# Fitting a helical minibinder to an S46 family peptidase

A tyrosine projects from a helix of our target, an S46 family peptidase from Bacilli, at a site where small nonpolar side chains meet lysines and arginines. The binder is an 85-residue miniprotein with four helices.

Target sequence, possibly a single domain: MVTRSELKERAKAGDEDAAKKLEELRAKDREAKRRSRANIKERAKAGDKNAIKSLKNEQAAVNRGVKAYWKRIDAAIEAGDKDALATKQRFQANGYYSGVKNAILKKANLNDLIEIEKAIQEKRKQLKNSNKG

Starting binder: MNDFIDFILSVADEYFESTDEDNDELSEEFIEALKSFYKVADKKDKDGIKDAEKKLQEELSEYFDDDIQKFLISAFRIFLKSLLQ

Predicted starting complex, target first:
Amino acid sequence: MVTRSELKERAKAGDEDAAKKLEELRAKDREAKRRSRANIKERAKAGDKNAIKSLKNEQAAVNRGVKAYWKRIDAAIEAGDKDALATKQRFQANGYYSGVKNAILKKANLNDLIEIEKAIQEKRKQLKNSNKG
Amino acid sequence: MNDFIDFILSVADEYFESTDEDNDELSEEFIEALKSFYKVADKKDKDGIKDAEKKLQEELSEYFDDDIQKFLISAFRIFLKSLLQ
């Protein structure tokens, strides 16, 4: 029986039949994973503690991947990589605005909106004075 | 655009490594799906970006839970905002 590792090597070498078989195996795996995830969600909804733990583990893995990415970016910044610095600055600026918009739309009550409007008007005055300076 | 691909690959690598399944072949397939999506998003067409986000979410649904999909789409928008403005 041909292994997945052998199919990968043959596909890298340009074997079209191996590439096709590899894609078929990957498609079967994706479908099986999709069904397994649906089952885990239903069991967690019903209170199955193992399913709940599995979903928490998936979220923790996503968080580890995010942390690993930024650890690499931070290391590159420490080494003087200006592209990595620009990446972090852009992400922080864009993430800040997205987070504020989401907080306003999903969590702010009327009193919160009043205070946010006051802060916006104060900032606009600051920017107008700074541009004239 | 490479920044978003690098970001999502880091997340996917940890996600697939931490599952009960040893399944690095799905990681390669996921990368190829992302590259196809990246070509569409690189056009900087506002309508094309909207369609690309929808298609990205559809492809992510084959691999990730709905909450993780929403997170990754939010990250996608953050990485692309500076390229579109």

That tyrosine is the target's Tyr69, and the binder's Phe7 starts out resting against it. Each step edits the binder and is compared with the current lead, the best design so far. Every structure and outcome here comes from a model's prediction, and none is a laboratory measurement.

## Step 1

The pair p.Glu14Phe/p.Lys81Gln is predicted to impair binding. In the starting binder, Glu14 on helix 1 lies against target Ala61, Arg64 and Gly65 and forms a salt bridge with the arginine, while Lys81 in the tail touches target Asn94. Phenylalanine cannot make that bridge, which may matter, but the variant has no reliable pose to inspect.

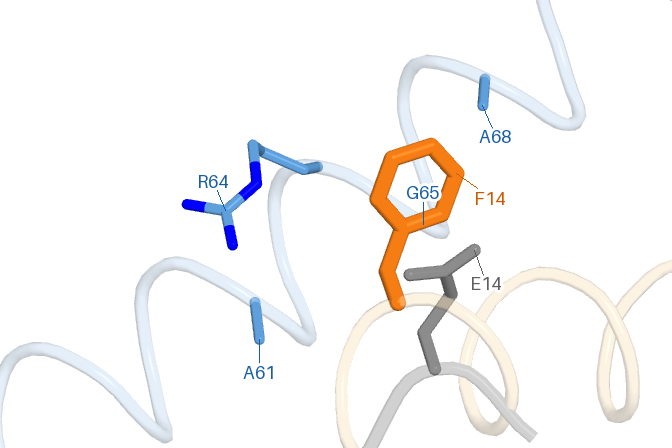
The p.Glu14Phe edit near Ala61, Arg64 and Gly65, with the old side chain gray, the new one orange and target residues blue. In every panel, a dashed line is a polar contact in that particular model; the text goes by what most predictions agree on, which may be fewer bonds.

## Step 2

With p.Phe16Tyr/p.Glu28Lys, predicted binding is impaired. Binder Phe16 has no stable target contact, but Glu28 on helix 2 pairs with target Lys8 and Arg26. Reversing its charge plausibly turns attraction into repulsion, though the variant's placement is uncertain.

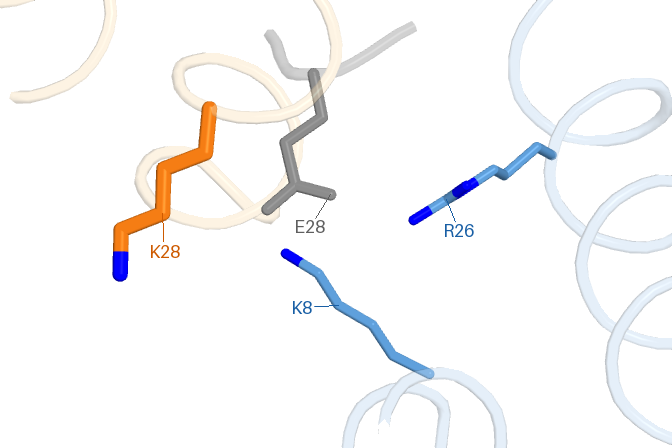
The p.Glu28Lys edit beside target Lys8 and Arg26.

## Step 3

Together, p.Asp3Tyr/p.Phe4Asp/p.Asp6Leu are predicted to improve binding, and become the current lead. At the start of helix 1, Asp3 gives up a hydrogen bond to target Thr87 and a salt bridge to Arg90. The larger Tyr3 spreads across target Ile73, Asp81, Asp83, Ala84 and Thr87, hydrogen-bonding to Asp81 and, through backbone, to Tyr69.

Binder Asp4 takes over the Arg90 bridge, where Phe4 had no lasting contact. Leu6 settles onto target Tyr69 and Arg72, which Asp6 only grazed. The added packing probably outweighs small losses elsewhere, including binder Glu29's bridge to target Arg30.

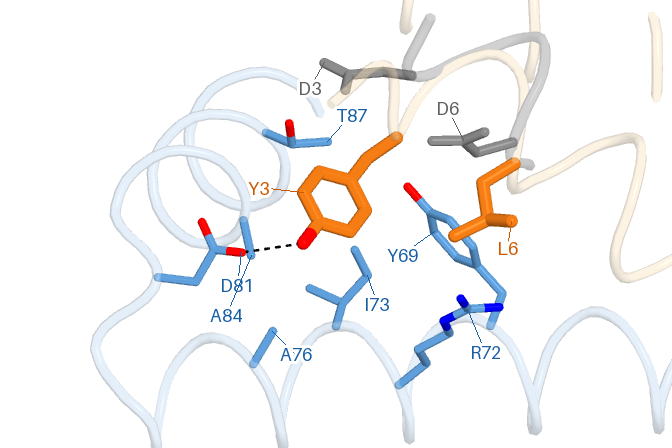
The p.Asp3Tyr/p.Asp6Leu edits near target Tyr69, Arg72, Ile73 and Asp81, with the old binder overlaid on the new pose.

## Step 4

Removing two hydroxyls through p.Tyr15Phe/p.Tyr63Phe is predicted to impair binding severely. In the current lead, Tyr15 on helix 1 leans on target Glu58, and Tyr63 on helix 3 makes no consistent contact. The model cannot place the variant, and these contacts do not explain so large a drop.

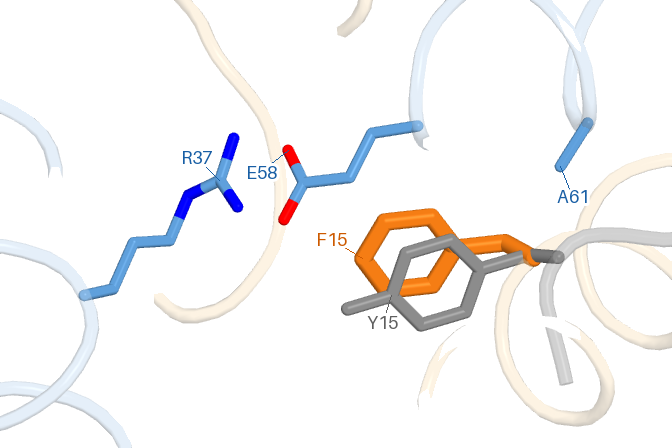
The p.Tyr15Phe edit near target Arg37, Glu58 and Ala61.

## Step 5

The combination p.Ser18Trp/p.Ile78Tyr is also predicted to impair binding sharply. Ser18 on helix 1 skims target Asn57 and Ala61, while Ile78 on helix 4 sits against target Phe91, Asn94 and Gly95. Either new ring might be too bulky, though no dependable pose confirms it.

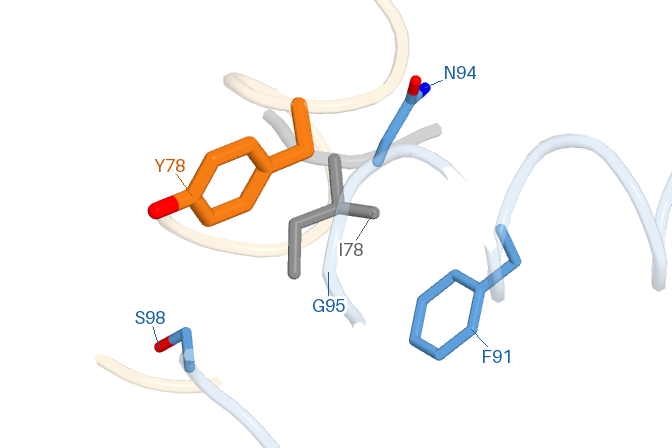
The p.Ile78Tyr edit near target Phe91, Asn94 and Gly95, overlaid on the earlier design's pose.

## Step 6

The model expects p.Leu6Val/p.Phe64Asp to impair binding, and leaves the pose unresolved. Valine is shorter than binder Leu6 and less comfortable in a helix, so it may cover target Tyr69 and Arg72 less well. Binder Phe64, in a loop, only brushes target Arg37.

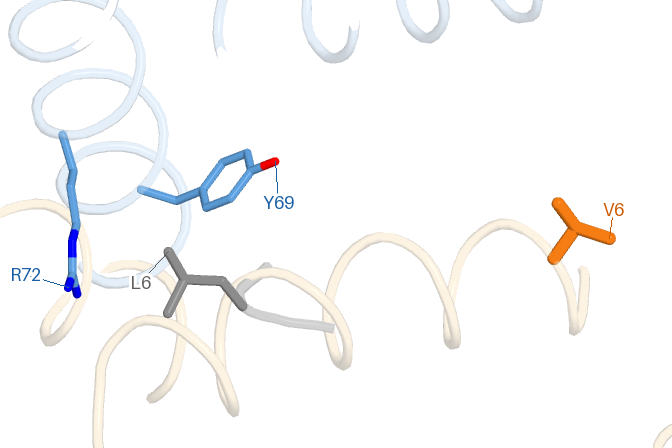
The p.Leu6Val edit beside target Tyr69 and Arg72, overlaid on the earlier design's pose.

## Step 7

The pair p.Ser10Phe/p.Ile78Met is predicted to improve binding and is carried forward. Ser10 on helix 1 touches target Tyr69 and hydrogen-bonds to the backbone of Gly65. Phe10 trades that bond for broader packing over Ala68, Tyr69 and Arg72.

Binder Met78 lets go of target Gly95 but keeps Phe91 and Asn94, including the backbone hydrogen bond to Asn94. The tail shifts too: Lys81 leaves target Asn94, Leu80 gains a backbone bond to it, and Leu84 reaches target Ala93. The new ring and the flexible methionine could both contribute.

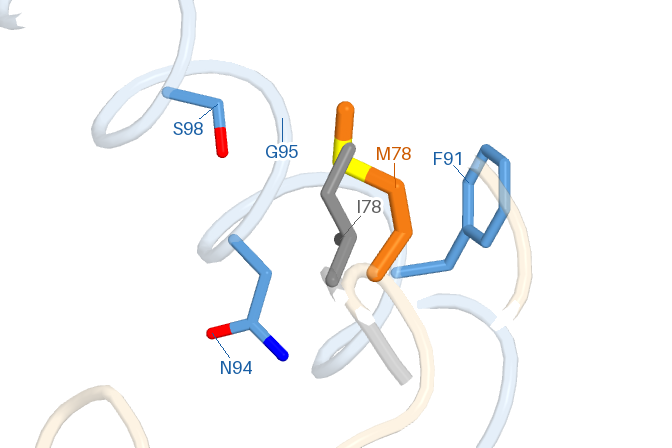
The p.Ile78Met edit among target Phe91, Asn94, Gly95 and Ser98.

## Step 8

Predicted binding is badly impaired by p.Glu14Gln/p.Phe71Trp/p.Phe79Tyr, with no trustworthy pose. Gln14 lacks the charge to pair with target Arg64. On helix 4, Phe71 rests on target Val62 and Val66, and Phe79 on Tyr69, Trp70, Thr87 and Phe91. Larger, more polar rings may suit these mostly nonpolar surfaces poorly.

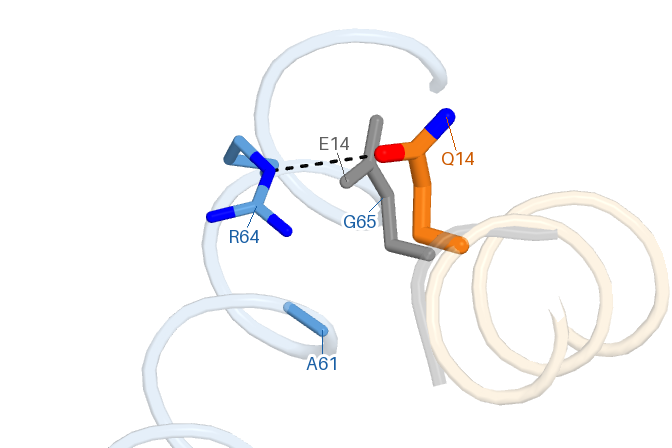
The p.Glu14Gln edit near target Ala61, Arg64 and Gly65.

## Step 9

Next, p.Phe7Met/p.Glu14Pro is predicted to impair binding greatly. The binder loses the ring lying on target Val66 and Tyr69, along with the acid facing Arg64. Proline also tends to break helices, so helix 1 itself may suffer. The variant cannot be confidently positioned.

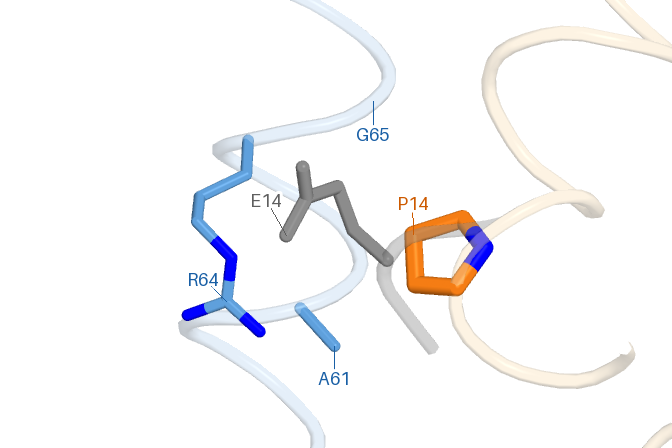
The p.Glu14Pro edit near target Ala61, Arg64 and Gly65.

## Step 10

Though chemically modest, p.Leu6Ile/p.Glu62Gln is predicted to impair binding heavily, and yields no reliable pose. Binder Leu6 covers target Tyr69, and isoleucine, like valine, branches near the backbone in a way that may fit poorly. Glu62 on helix 3 packs against target Arg30 and forms salt bridges with it and Arg26. Glutamine drops the charge without offering a greasier surface in exchange.

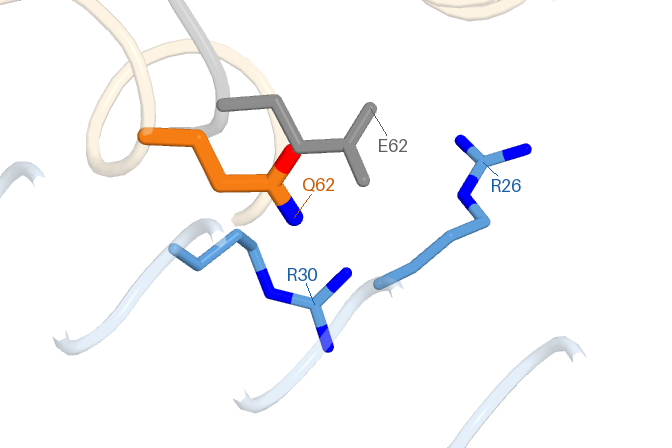
The p.Glu62Gln edit beside target Arg26 and Arg30, overlaid on the earlier design's pose.

## Step 11

For p.Glu62Arg/p.Tyr63Phe, the prediction is again strongly impaired binding with an uncertain pose. Binder Arg62 would face target Arg26 and Arg30, making repulsion a likely cause. Binder Tyr63 hardly reaches target Lys33, but this same substitution also features in step 4, so it cannot be assumed harmless.

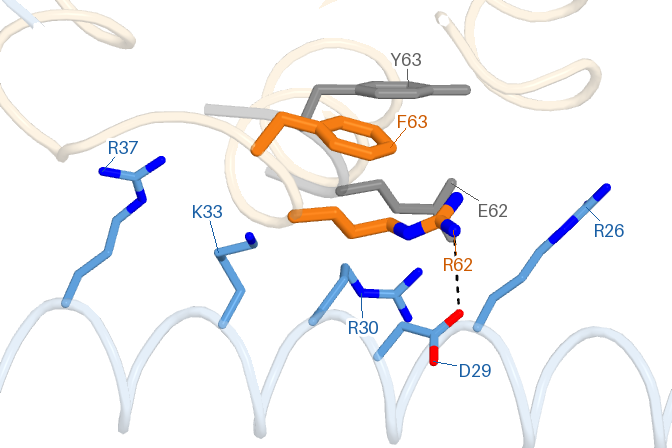
The p.Glu62Arg/p.Tyr63Phe edits near target Arg26, Arg30 and Lys33.

## Step 12

The trio p.Glu21Trp/p.Glu29Asp/p.Lys81Gly is predicted to impair binding. Trp21, in a binder loop, gains packing on target Lys33, while the shorter Asp29 loses its faint contact with target Lys8 and Arg26. Gly81 gives up lysine's packing on target Arg90 and just grazes Asn94. The tail's Leu80 and Leu84 contacts from step 7 also vanish, suggesting that glycine loosens this segment.

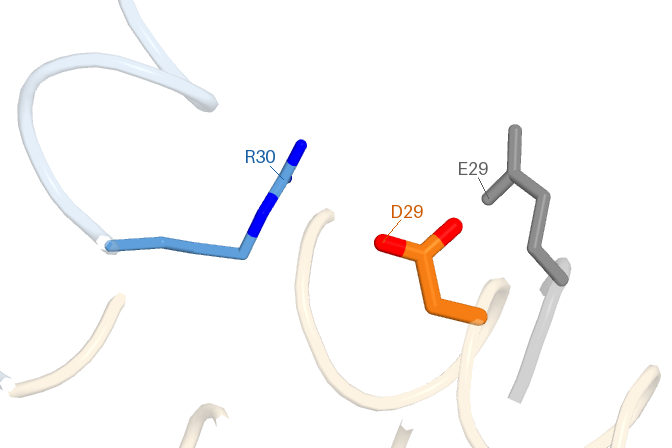
The p.Glu29Asp edit near target Arg30, with the old binder overlaid on the new pose.

## Step 13

With p.Glu14Thr/p.Thr19Tyr/p.Tyr63Gln, binding is predicted to be severely impaired, and the pose is unresolved. Thr14 cannot form the salt bridge to target Arg64. Tyr19 adds bulk where binder Thr19 meets target Glu58, and Gln63 replaces a ring only marginally near target Lys33. Every replacement of Glu14 so far accompanies a setback, though always alongside other edits.

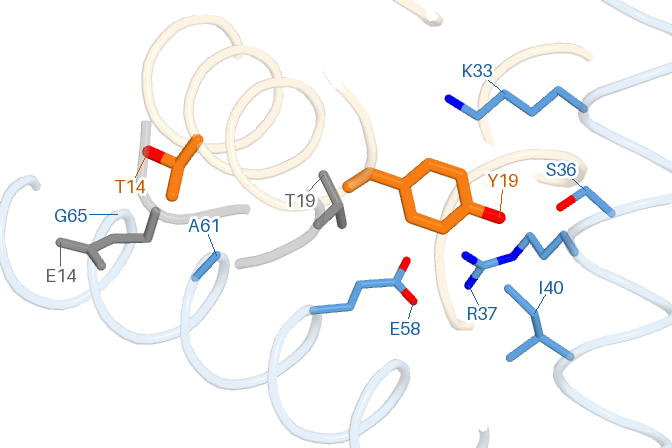
The p.Glu14Thr/p.Thr19Tyr edits near target Arg37, Glu58, Ala61 and Gly65.

## Step 14

The pair p.Tyr15Met/p.Ser61Phe is predicted to impair binding by a wide margin. In the current lead, Tyr15 packs on target Glu58 and hydrogen-bonds to Arg37, while Ser61 on helix 3 lightly touches target Arg30 and Arg34. With no credible pose, the cause is open, but methionine shares one thing with step 4's phenylalanine: it lacks the hydroxyl.

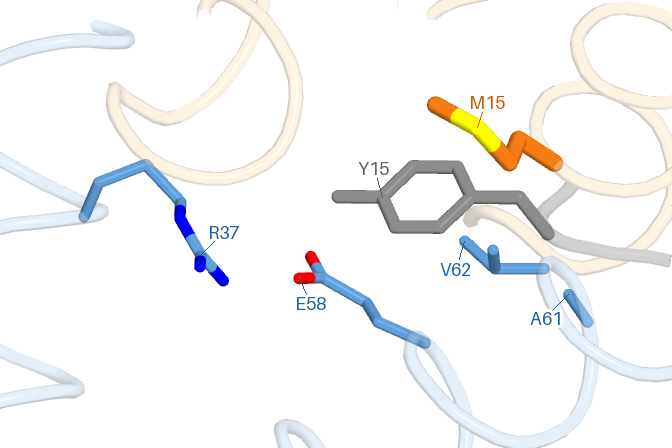
The p.Tyr15Met edit near target Arg37, Glu58 and Val62.

## Step 15

The model predicts that p.Ser18Glu/p.Glu58Leu/p.Asp65Asn improves binding, making this the current lead. Binder Glu18 packs on target Asn57 and Ala61, which serine only skimmed, and forms a salt bridge with Arg64. Binder position 58 has no stable contact before or after.

In the loop before helix 4, Asn65 gives up aspartate's salt bridge to target Arg37 but still packs there. It now hydrogen-bonds to the target's Glu58, as does binder Tyr15. A neutral amide probably suits a spot between opposite charges. Farther away, binder Asp4 loses its bridge to target Arg90.

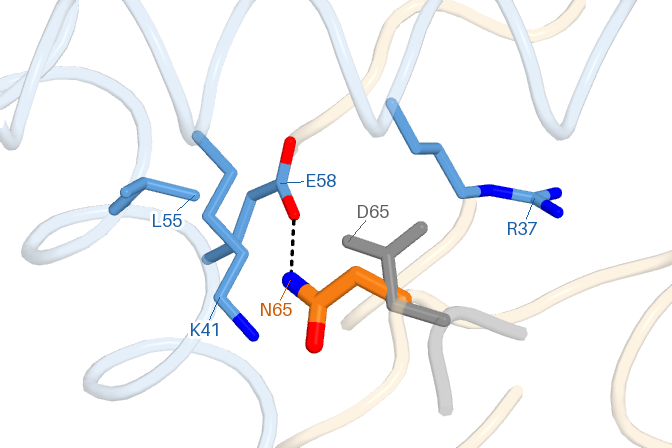
The p.Asp65Asn edit near target Arg37, Lys41 and Glu58.

## Step 16

On helix 3, p.Ser61Glu/p.Glu62Leu is predicted to improve binding, and both edits are kept. Glu61 retains serine's backbone hydrogen bond to target Arg37, and adds packing on Arg30 and a salt bridge to Arg34. Leu62 loses glutamate's Arg30 bridge and backbone bond to Arg37, lying instead against target Asp29 and Arg30.

Binder Glu59 now pairs with target Arg26, and binder Leu58 gains a backbone bond to Arg30. Position 62 therefore seems not to need an acid, at least when neighbors supply the charge and its own side chain packs well.

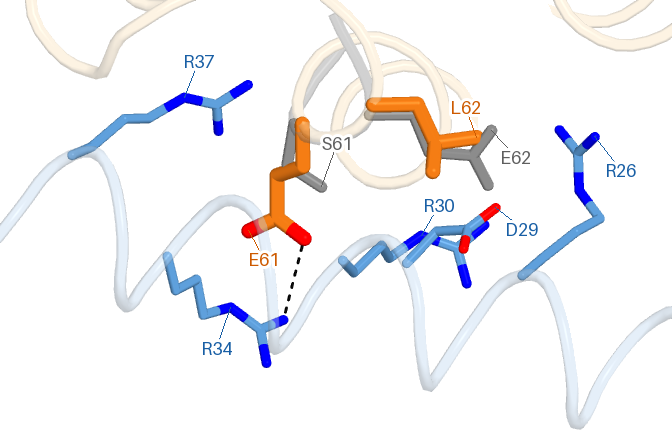
The p.Ser61Glu/p.Glu62Leu edits among target Asp29, Arg30, Arg34 and Arg37.

## Step 17

The trio p.Val11Ile/p.Ile68Thr/p.Phe79Tyr is predicted to impair binding. Binder Ile11 adds target Gly65 to valine's contacts with Val62 and Val66, while Thr68 keeps target Val62 but loses Glu58. Tyr79 abandons phenylalanine's packing on target Tyr69, Thr87 and Phe91 and its backbone bond to Arg90, which it now barely reaches.

Binder Phe7 picks up target Phe91, but Tyr15's bond to target Glu58 and Met78's to Asn94 disappear. An extra hydroxyl at position 79 may be unwelcome, which would also fit step 8.

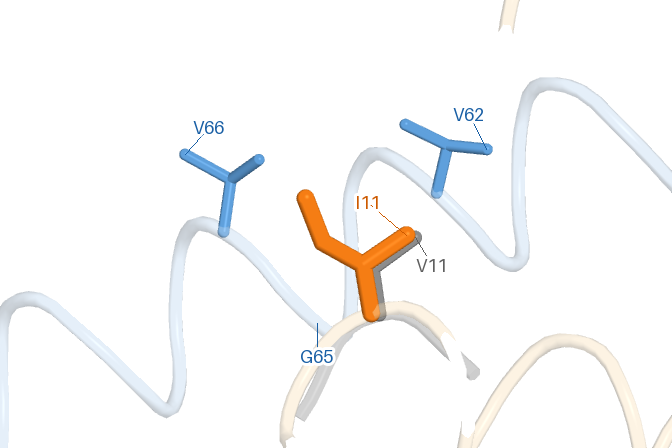
The p.Val11Ile edit beside target Val62, Gly65 and Val66.

## What this target wants

The best design comes from step 16 and carries the edits of steps 3, 7, 15 and 16. It is predicted to bind far better than the start, with a confidently modelled interface.

Final binder: MNYDILFILFVADEYFEETDEDNDELSEEFIEALKSFYKVADKKDKDGIKDAEKKLQLELELYFNDDIQKFLISAFRMFLKSLLQ

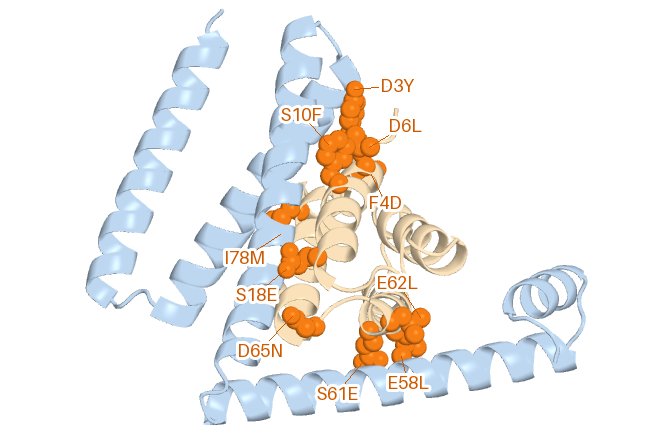
The final complex, target pale blue and binder pale orange, with side chains that differ from the start as orange spheres.

Because edits come in groups, advice on single positions is inference. The predictions favor aromatic and nonpolar cover around target Tyr69, supplied by binder Tyr3, Leu6, Phe7, Phe10 and Phe79. Binder Val11, Ile68 and Phe71 extend it toward target Val62 and Val66, and flexible Met78 lies on target Phe91 and Asn94.

Around that core, they favor acids facing arginines: binder Glu14 and Glu18 at target Arg64, Glu59 at Arg26 and Arg30, and Glu61 at Arg34, with nonpolar Leu62 alongside. The target's Glu58 suits neutral hydrogen-bond donors, binder Tyr15 and Asn65.

The predictions argue against positive charge at binder positions 28 and 62, valine or isoleucine at 6, large rings at 18 and 78, tyrosine at 79 and glycine at 81. They also favor leaving Glu14 and the tyrosines at 15 and 63 in place.